A binder for this site must cover a largely helical surface where nonpolar side chains lie among acidic and basic ones, burying the former without stranding the charges of the latter. The target is a DUF7344 domain-containing protein from Halorussus, or possibly one domain of it. All structures and binding effects described here are computed, and none is measured in a laboratory.

Target sequence: MDDPPRTANADGPTAVSDALHWALTDDRRRAALAYLRSRDSATLSELADDLAAADADAQAETLRLSFARHHLPVLAASGLVEYDERDKRVALADLSDDARQHVERVLDER

Starting binder, an 85-residue minibinder: SEEALEELFEEFKEAARERYREYKEENPDEDELLSEEEFEEILEEMESDMYEYLRQNPEKVEGYGGSFRALLLAAFTIFLKSYLQ

Predicted starting complex, target first:
Amino acid sequence: MDDPPRTANADGPTAVSDALHWALTDDRRRAALAYLRSRDSATLSELADDLAAADADAQAETLRLSFARHHLPVLAASGLVEYDERDKRVALADLSDDARQHVERVLDER
Amino acid sequence: SEEALEELFEEFKEAARERYREYKEENPDEDELLSEEEFEEILEEMESDMYEYLRQNPEKVEGYGGSFRALLLAAFTIFLKSYLQ
Repeated sequence: MDDPPRTANADGPTAVSDALHWALTDDRRRAALAYLRSRDSATLSELADDLAAADADAQAETLRLSFARHHLPVLAASGLVEYDERDKRVALADLSDDARQHVERVLDER
Repeated sequence: SEEALEELFEEFKEAARERYREYKEENPDEDELLSEEEFEEILEEMESDMYEYLRQNPEKVEGYGGSFRALLLAAFTIFLKSYLQ
């Protein structure tokens, strides 16, 4: 039995918490969030260059495509970042206290 | 269950394919349109990303499956808009 259509509105805190937990399982998404913690915002190219510099085998162009096609959309849909499509800039979202605490714990326990 | 997990992803992909067709119909002359092959590859990447998590956490499929499907669809919609901008 399907739930009534509530998806136009934000789901309750439990659904958001599960989405955040899942979104934080990927090393590249975590690295992106860590990068953005120390900045107001970044372009996709700046993010990809930083991540590629930390991994000699990674190519910035490949990372840029993977983030544009997949990881940034996931992070934005999860409420972790705000993505300005006009400027191609991404920044950390204004998180609830619970979400922010969870993110900080995950990033610091690496 | 495995059946609930498979249905969740088939529902996501069917909805995403509808969004992709609408996107193409609304933008018939765009040179930068995502090809069908690239579109399917992105769906597989998004599905694969979440599939392993839900396979290891089956209670979440039955409790929150609609929310995860909506999340993936929202992510795909955000991606499509980035192609137009």

Initially, binder helix 2 runs past target W22, R29, R69 and H70. Helix 3 and the following loop approach target D18, while helix 4 covers target P73, V74 and A77. Each candidate makes changes to the binder and is compared with the parent sequence, the best design up to that point.

## Candidate 1

The predicted effect of I42V, M46L and K81R on binding is detrimental. In helix 2, the shorter V42 still touches target R69, and L46 adds target W22 to its contact with H70. In helix 4, R81 gives up a marginal contact with target E85. The binder shifts, separating its F68 from target D18 and its A75 from target P73. These losses may outweigh the new contact, but no single change can be blamed.

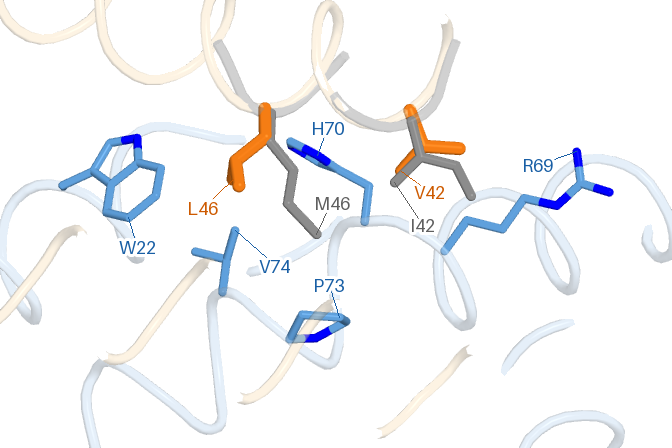
M46L and I42V near target W22, R69 and H70, with old side chains gray, new ones orange and target residues blue. Dashes in these pictures mark polar contacts in a single prediction; the text goes by what most predictions agree on, which may be fewer bonds.

## Candidate 2

The I42Q, A75V and F79I variant probably binds far less strongly. It has no reliable modeled placement, so only the parent's contacts offer clues. There, binder I42 lies against target R69, A75 against P73 and V74, and F79 against R69 and P73. Adding polarity at 42, enlarging 75 and removing the ring at 79 could each disturb this close packing.

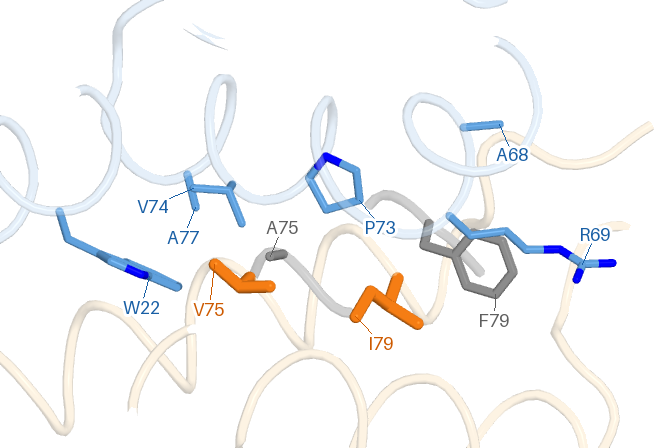
A75V and F79I near target R69, P73 and V74.

## Candidate 3

Modeling suggests that with M46L, D49Q and A75E the binder loses much of its affinity, and the way it docks becomes uncertain. In the parent, binder M46 touches target H70, while D49 forms a salt bridge with R29 and hydrogen bonds with W22 and H70. Glutamine cannot keep the charge pairing, and glutamate at 75 brings an acid to nonpolar target P73 and V74. Either could be costly.

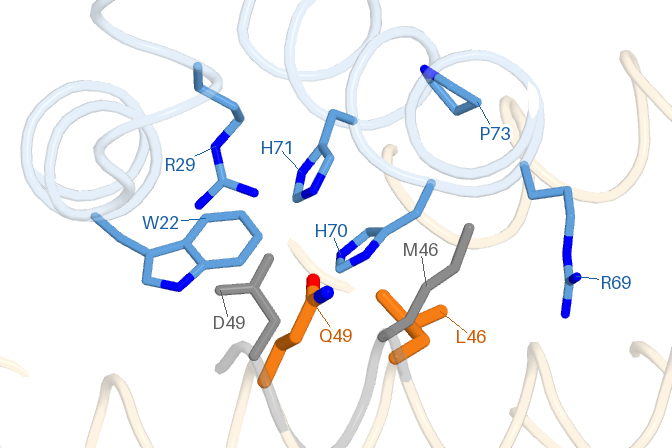
D49Q and M46L, overlaid on the earlier pose, near target W22, R29 and H70.

## Candidate 4

The set M50V, A75L and Q85R is predicted to underperform the parent sequence by a wide margin. No dependable complex emerges. Valine may fall short of target W22, which binder M50 reaches, and leucine at 75 may crowd target P73 and V74. Arginine at the binder's end could in principle pair with target E85, which Q85 touches, but no benefit is evident.

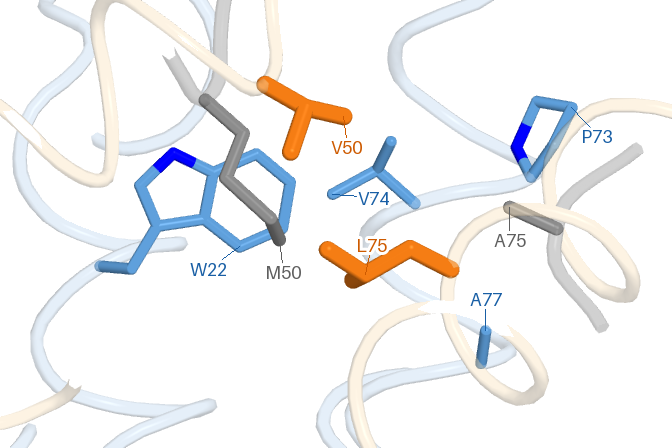
A75L and M50V, overlaid on the earlier pose, near target W22, P73 and V74.

## Candidate 5

Once A75V, S82R and Q85L are introduced, the binder is expected to become much weaker, and its position is unresolved. In the parent, binder S82 only grazes target Y83, E85 and K88, and binder Q85 rests on target E85. Both replacements alter this polar edge. However, every sharply weakened candidate so far enlarges binder A75, which points to crowding there as a shared cause.

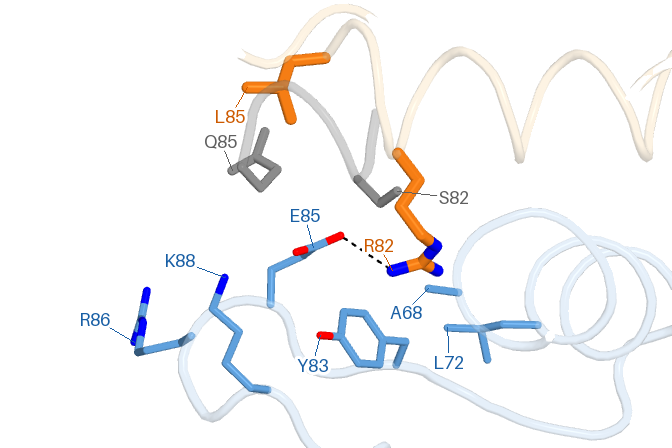
S82R and Q85L near target Y83, E85 and K88.

## Candidate 6

E45Y weakens the predicted interaction with the target. In helix 2, a salt bridge to target R69 gives way to a tyrosine that hydrogen bonds to R29 and lies against H70 and V74. The binder moves, and its E38 now pairs with target R69. Binder D49, meanwhile, loses its packing against W22 and H70 and its hydrogen bond to H70. The large ring apparently gains its contacts at this neighbor's expense.

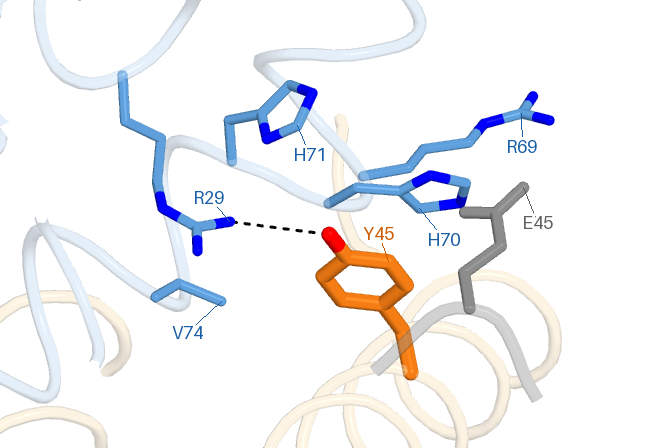
E45Y near target R29, R69, H70 and V74.

## Candidate 7

The computed effect of E38R, F68K and Q85H is strongly detrimental, leaving no trustworthy binding arrangement. Arginine at 38 puts a positive charge near target R69, which the original glutamate only brushes. Lysine at 68 replaces a ring that touches target D18 and may also support the binder's own fold. Histidine alters the terminal contact with target E85. Their contributions cannot be separated.

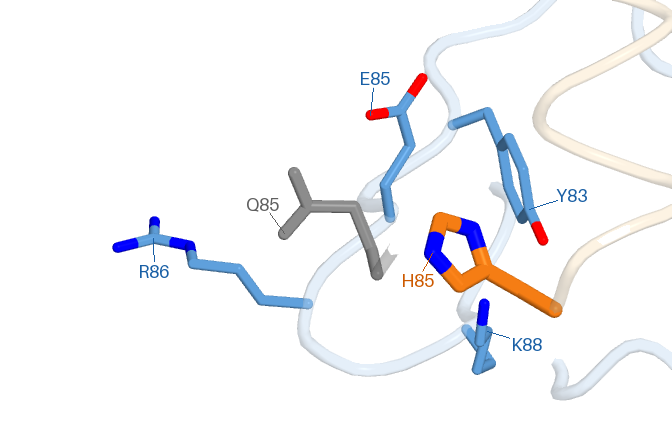
Q85H, overlaid on the earlier pose, near target Y83, E85 and K88.

## Candidate 8

The E41N variant probably binds about as strongly as the parent sequence. The short, neutral asparagine in helix 2 loses the salt bridge to target R69 and finds no stable partner. Elsewhere, binder E45 gains contact with target H70, and binder Y64 leaves target T14. The bridge appears dispensable, perhaps because E45 also pairs with R69. The change is not kept.

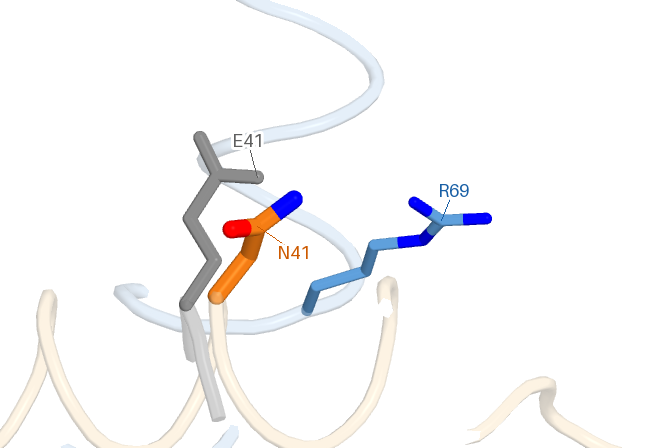
E41N beside target R69.

## Candidate 9

Modeling suggests that with E26K, Y64R and Q85N the binder gains affinity. In the loop before helix 4, a tyrosine resting on target T14 and D18 becomes an arginine that forms a salt bridge with D18. Binder position 26, in helix 1, has no lasting target contact before or after, and N85 only skims target E85 and K88. The new charge pair is the likeliest explanation, though it is not tested alone. All three changes enter the parent sequence.

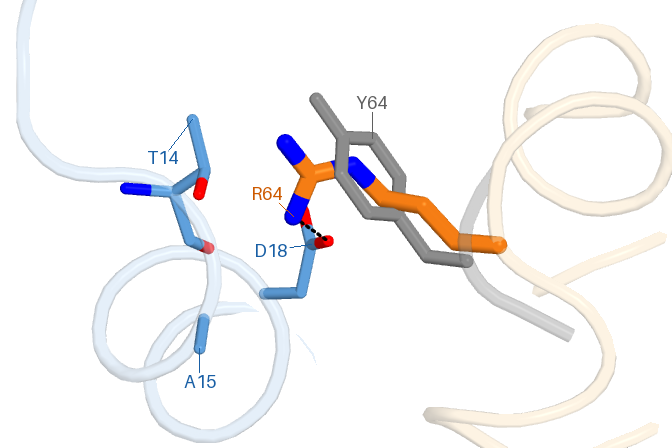
Y64R near target T14, A15 and D18.

## Candidate 10

The set E41Q, K60P and F79M is predicted to underperform the parent sequence. Binder Q41 loses the salt bridge to target R69, and P60 loses the one to D18. Binder M79 keeps the contacts with target R69 and P73 and adds a backbone hydrogen bond with R69, while binder L72 leaves target W22. Since removing the charge at 41 was tolerated earlier, suspicion falls more on the missing ring at 79 or on proline, which may distort helix 3.

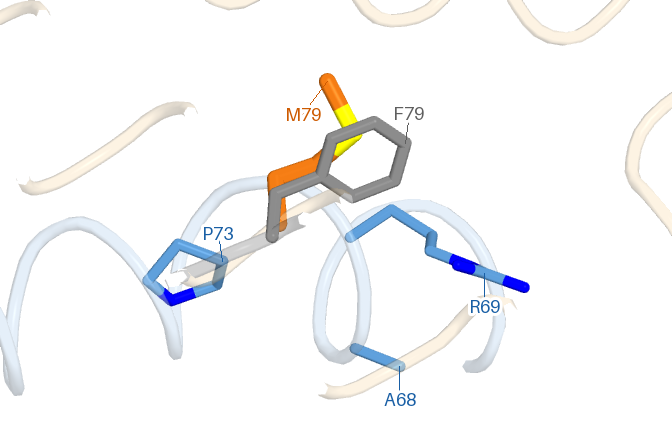
F79M near target A68, R69 and P73.

## Candidate 11

With A75F alone, the binder is expected to become far weaker, and no convincing bound arrangement is found. Alanine lets helix 4 lie close to the target around P73 and V74, where a phenyl ring probably cannot fit. This isolated change supports the crowding explanation for the earlier candidates with valine, glutamate or leucine here.

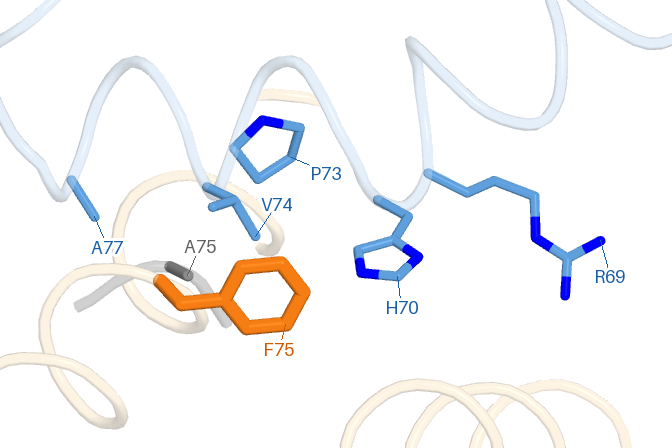
A75F, overlaid on the earlier pose, near target P73, V74 and A77.

## Candidate 12

M46L strengthens the predicted interaction and joins the parent sequence. Both side chains touch target H70, so the contacts do not explain the gain. Leucine is less flexible and suits a helix well, which may lower the cost of packing. The result suggests that the accompanying changes caused the losses in candidates 1 and 3, although the parent has since changed.

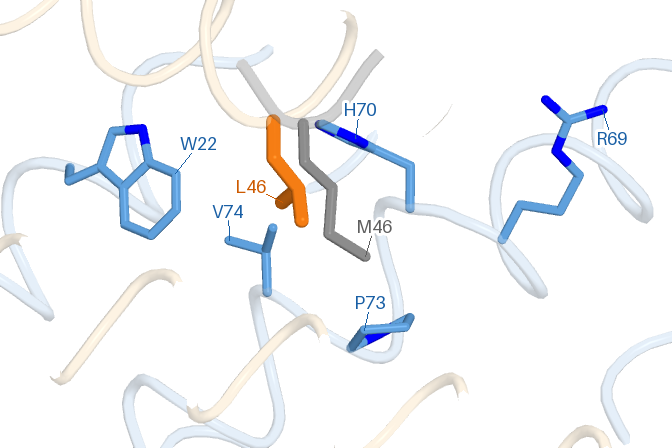
M46L near target W22, H70 and P73.

## Candidate 13

The predicted effect of E38T, D49V and L71F is severely detrimental, and the binder has no well-defined placement. Valine cannot reproduce the polar bonds from binder D49 to target W22, R29 and H70. Phenylalanine may overfill the space that binder L71 occupies against target A19, W22 and A77. The slight contact of binder E38 with target R69 seems less likely to matter.

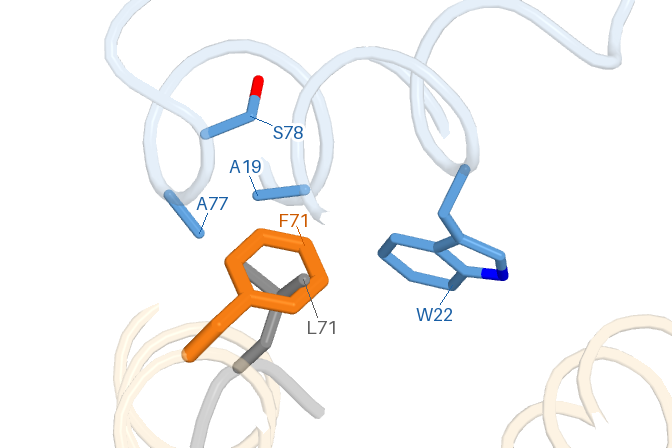
L71F near target A19, W22 and A77.

## Candidate 14

The K81R variant probably binds about as strongly as the parent sequence and is not kept. Either basic side chain makes only glancing contact with target E85, so the exchange in helix 4 alters little. By elimination, I42V becomes the main suspect in candidate 1, allowing for the different parent.

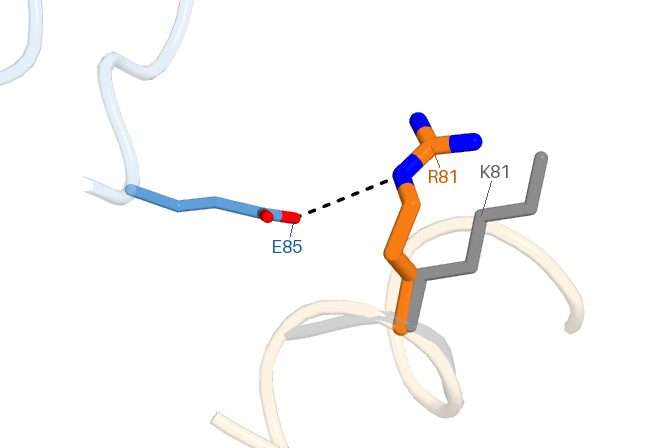
K81R beside target E85.

## Candidate 15

Modeling suggests that with E45L, K60V and I78N the binder gains affinity, and all three are carried forward. Binder L45 trades a salt bridge for packing against target R69 and H70, and V60 makes the same trade at target D18. At 78, an isoleucine touching target P73, A76 and A77 becomes an asparagine that hydrogen bonds to the A77 backbone.

The binder settles differently: its E38 pairs with target R69, I42 reaches P73, and L46 reaches W22. Binder R64 and F68 lose their contacts with target D18, and D49 no longer packs against W22. Unlike tyrosine at 45, the smaller leucine leaves D49 bonded to target H70. The gain may reflect this overall fit, and no one change can be credited.

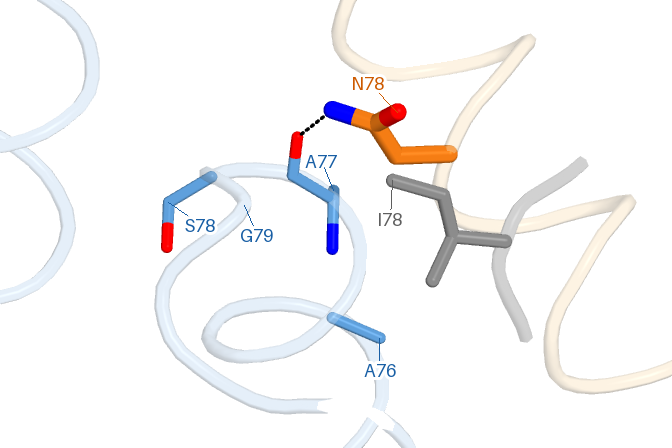
I78N near target A76, A77 and S78, with the old binder overlaid on the new pose.

## Candidate 16

The set E10R, Y53F and G63E is predicted to roughly match the parent sequence and is not adopted. Binder F53 loses the hydrogen bond to target H21 but keeps the ring against H21, W22 and T25. Binder positions 10 and 63 remain without steady target contacts, while R64 regains its salt bridge to target D18. The ring at 53 seems more important than its hydroxyl, though the restored bridge could mask a loss.

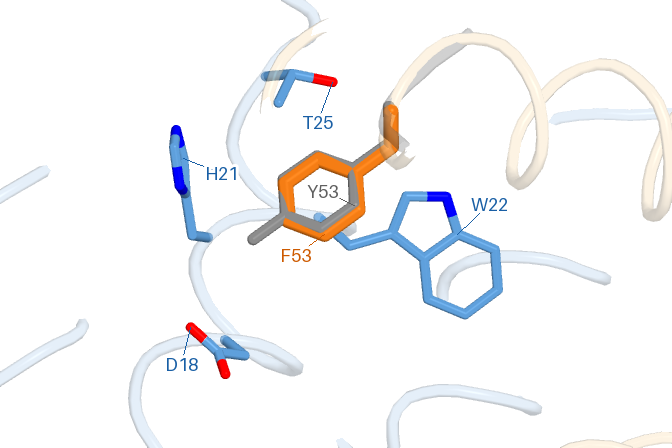
Y53F near target H21, W22 and T25.

## What the target favors

The best design is candidate 15, which carries E26K, E45L, M46L, K60V, Y64R, I78N and Q85N. It has a confidently modeled interface and is predicted to bind far better than the starting binder.

Final sequence: SEEALEELFEEFKEAARERYREYKEKNPDEDELLSEEEFEEILELLESDMYEYLRQNPEVVEGRGGSFRALLLAAFTNFLKSYLN

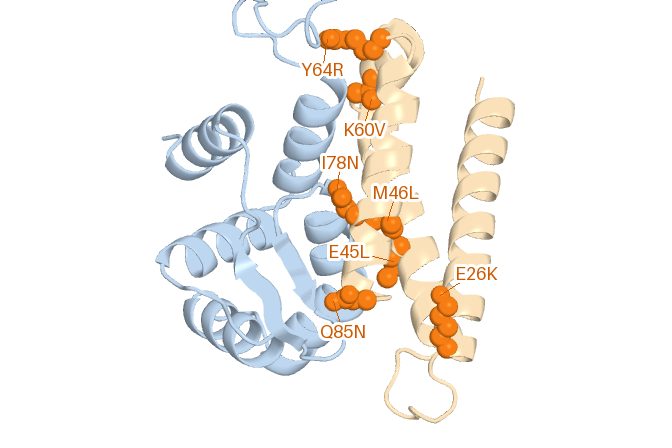
The final complex, with the target pale blue, the binder pale orange and side chains that differ from the start as orange spheres.

Along binder helix 2, the predictions favor nonpolar side chains around a polar anchor. Binder I42, L45, L46 and M50 cover target W22, R69, H70, P73 and V74, with leucine at 46 the only gain shown in isolation. Binder D49 bonds to target W22, R29 and H70, and both candidates that replace it fare badly, though alongside other changes. An aromatic ring at binder 53 covers target H21, W22 and T25.

Along helix 4, the predictions favor alanine at 75, with L71 and F79 retained for packing. Binder N78, S82 and Y83 supply hydrogen bonds to the target backbone. At the edges, binder acids at 38 and 41 pair with target R69, and V60 and L71 touch target D18, but individual salt bridges appear replaceable.

The clearest things to avoid are a larger side chain at binder 75 and tyrosine at 45. Removing the acid at 49, shortening 42 and placing proline in helix 3 are also suspect, on evidence from combined changes only.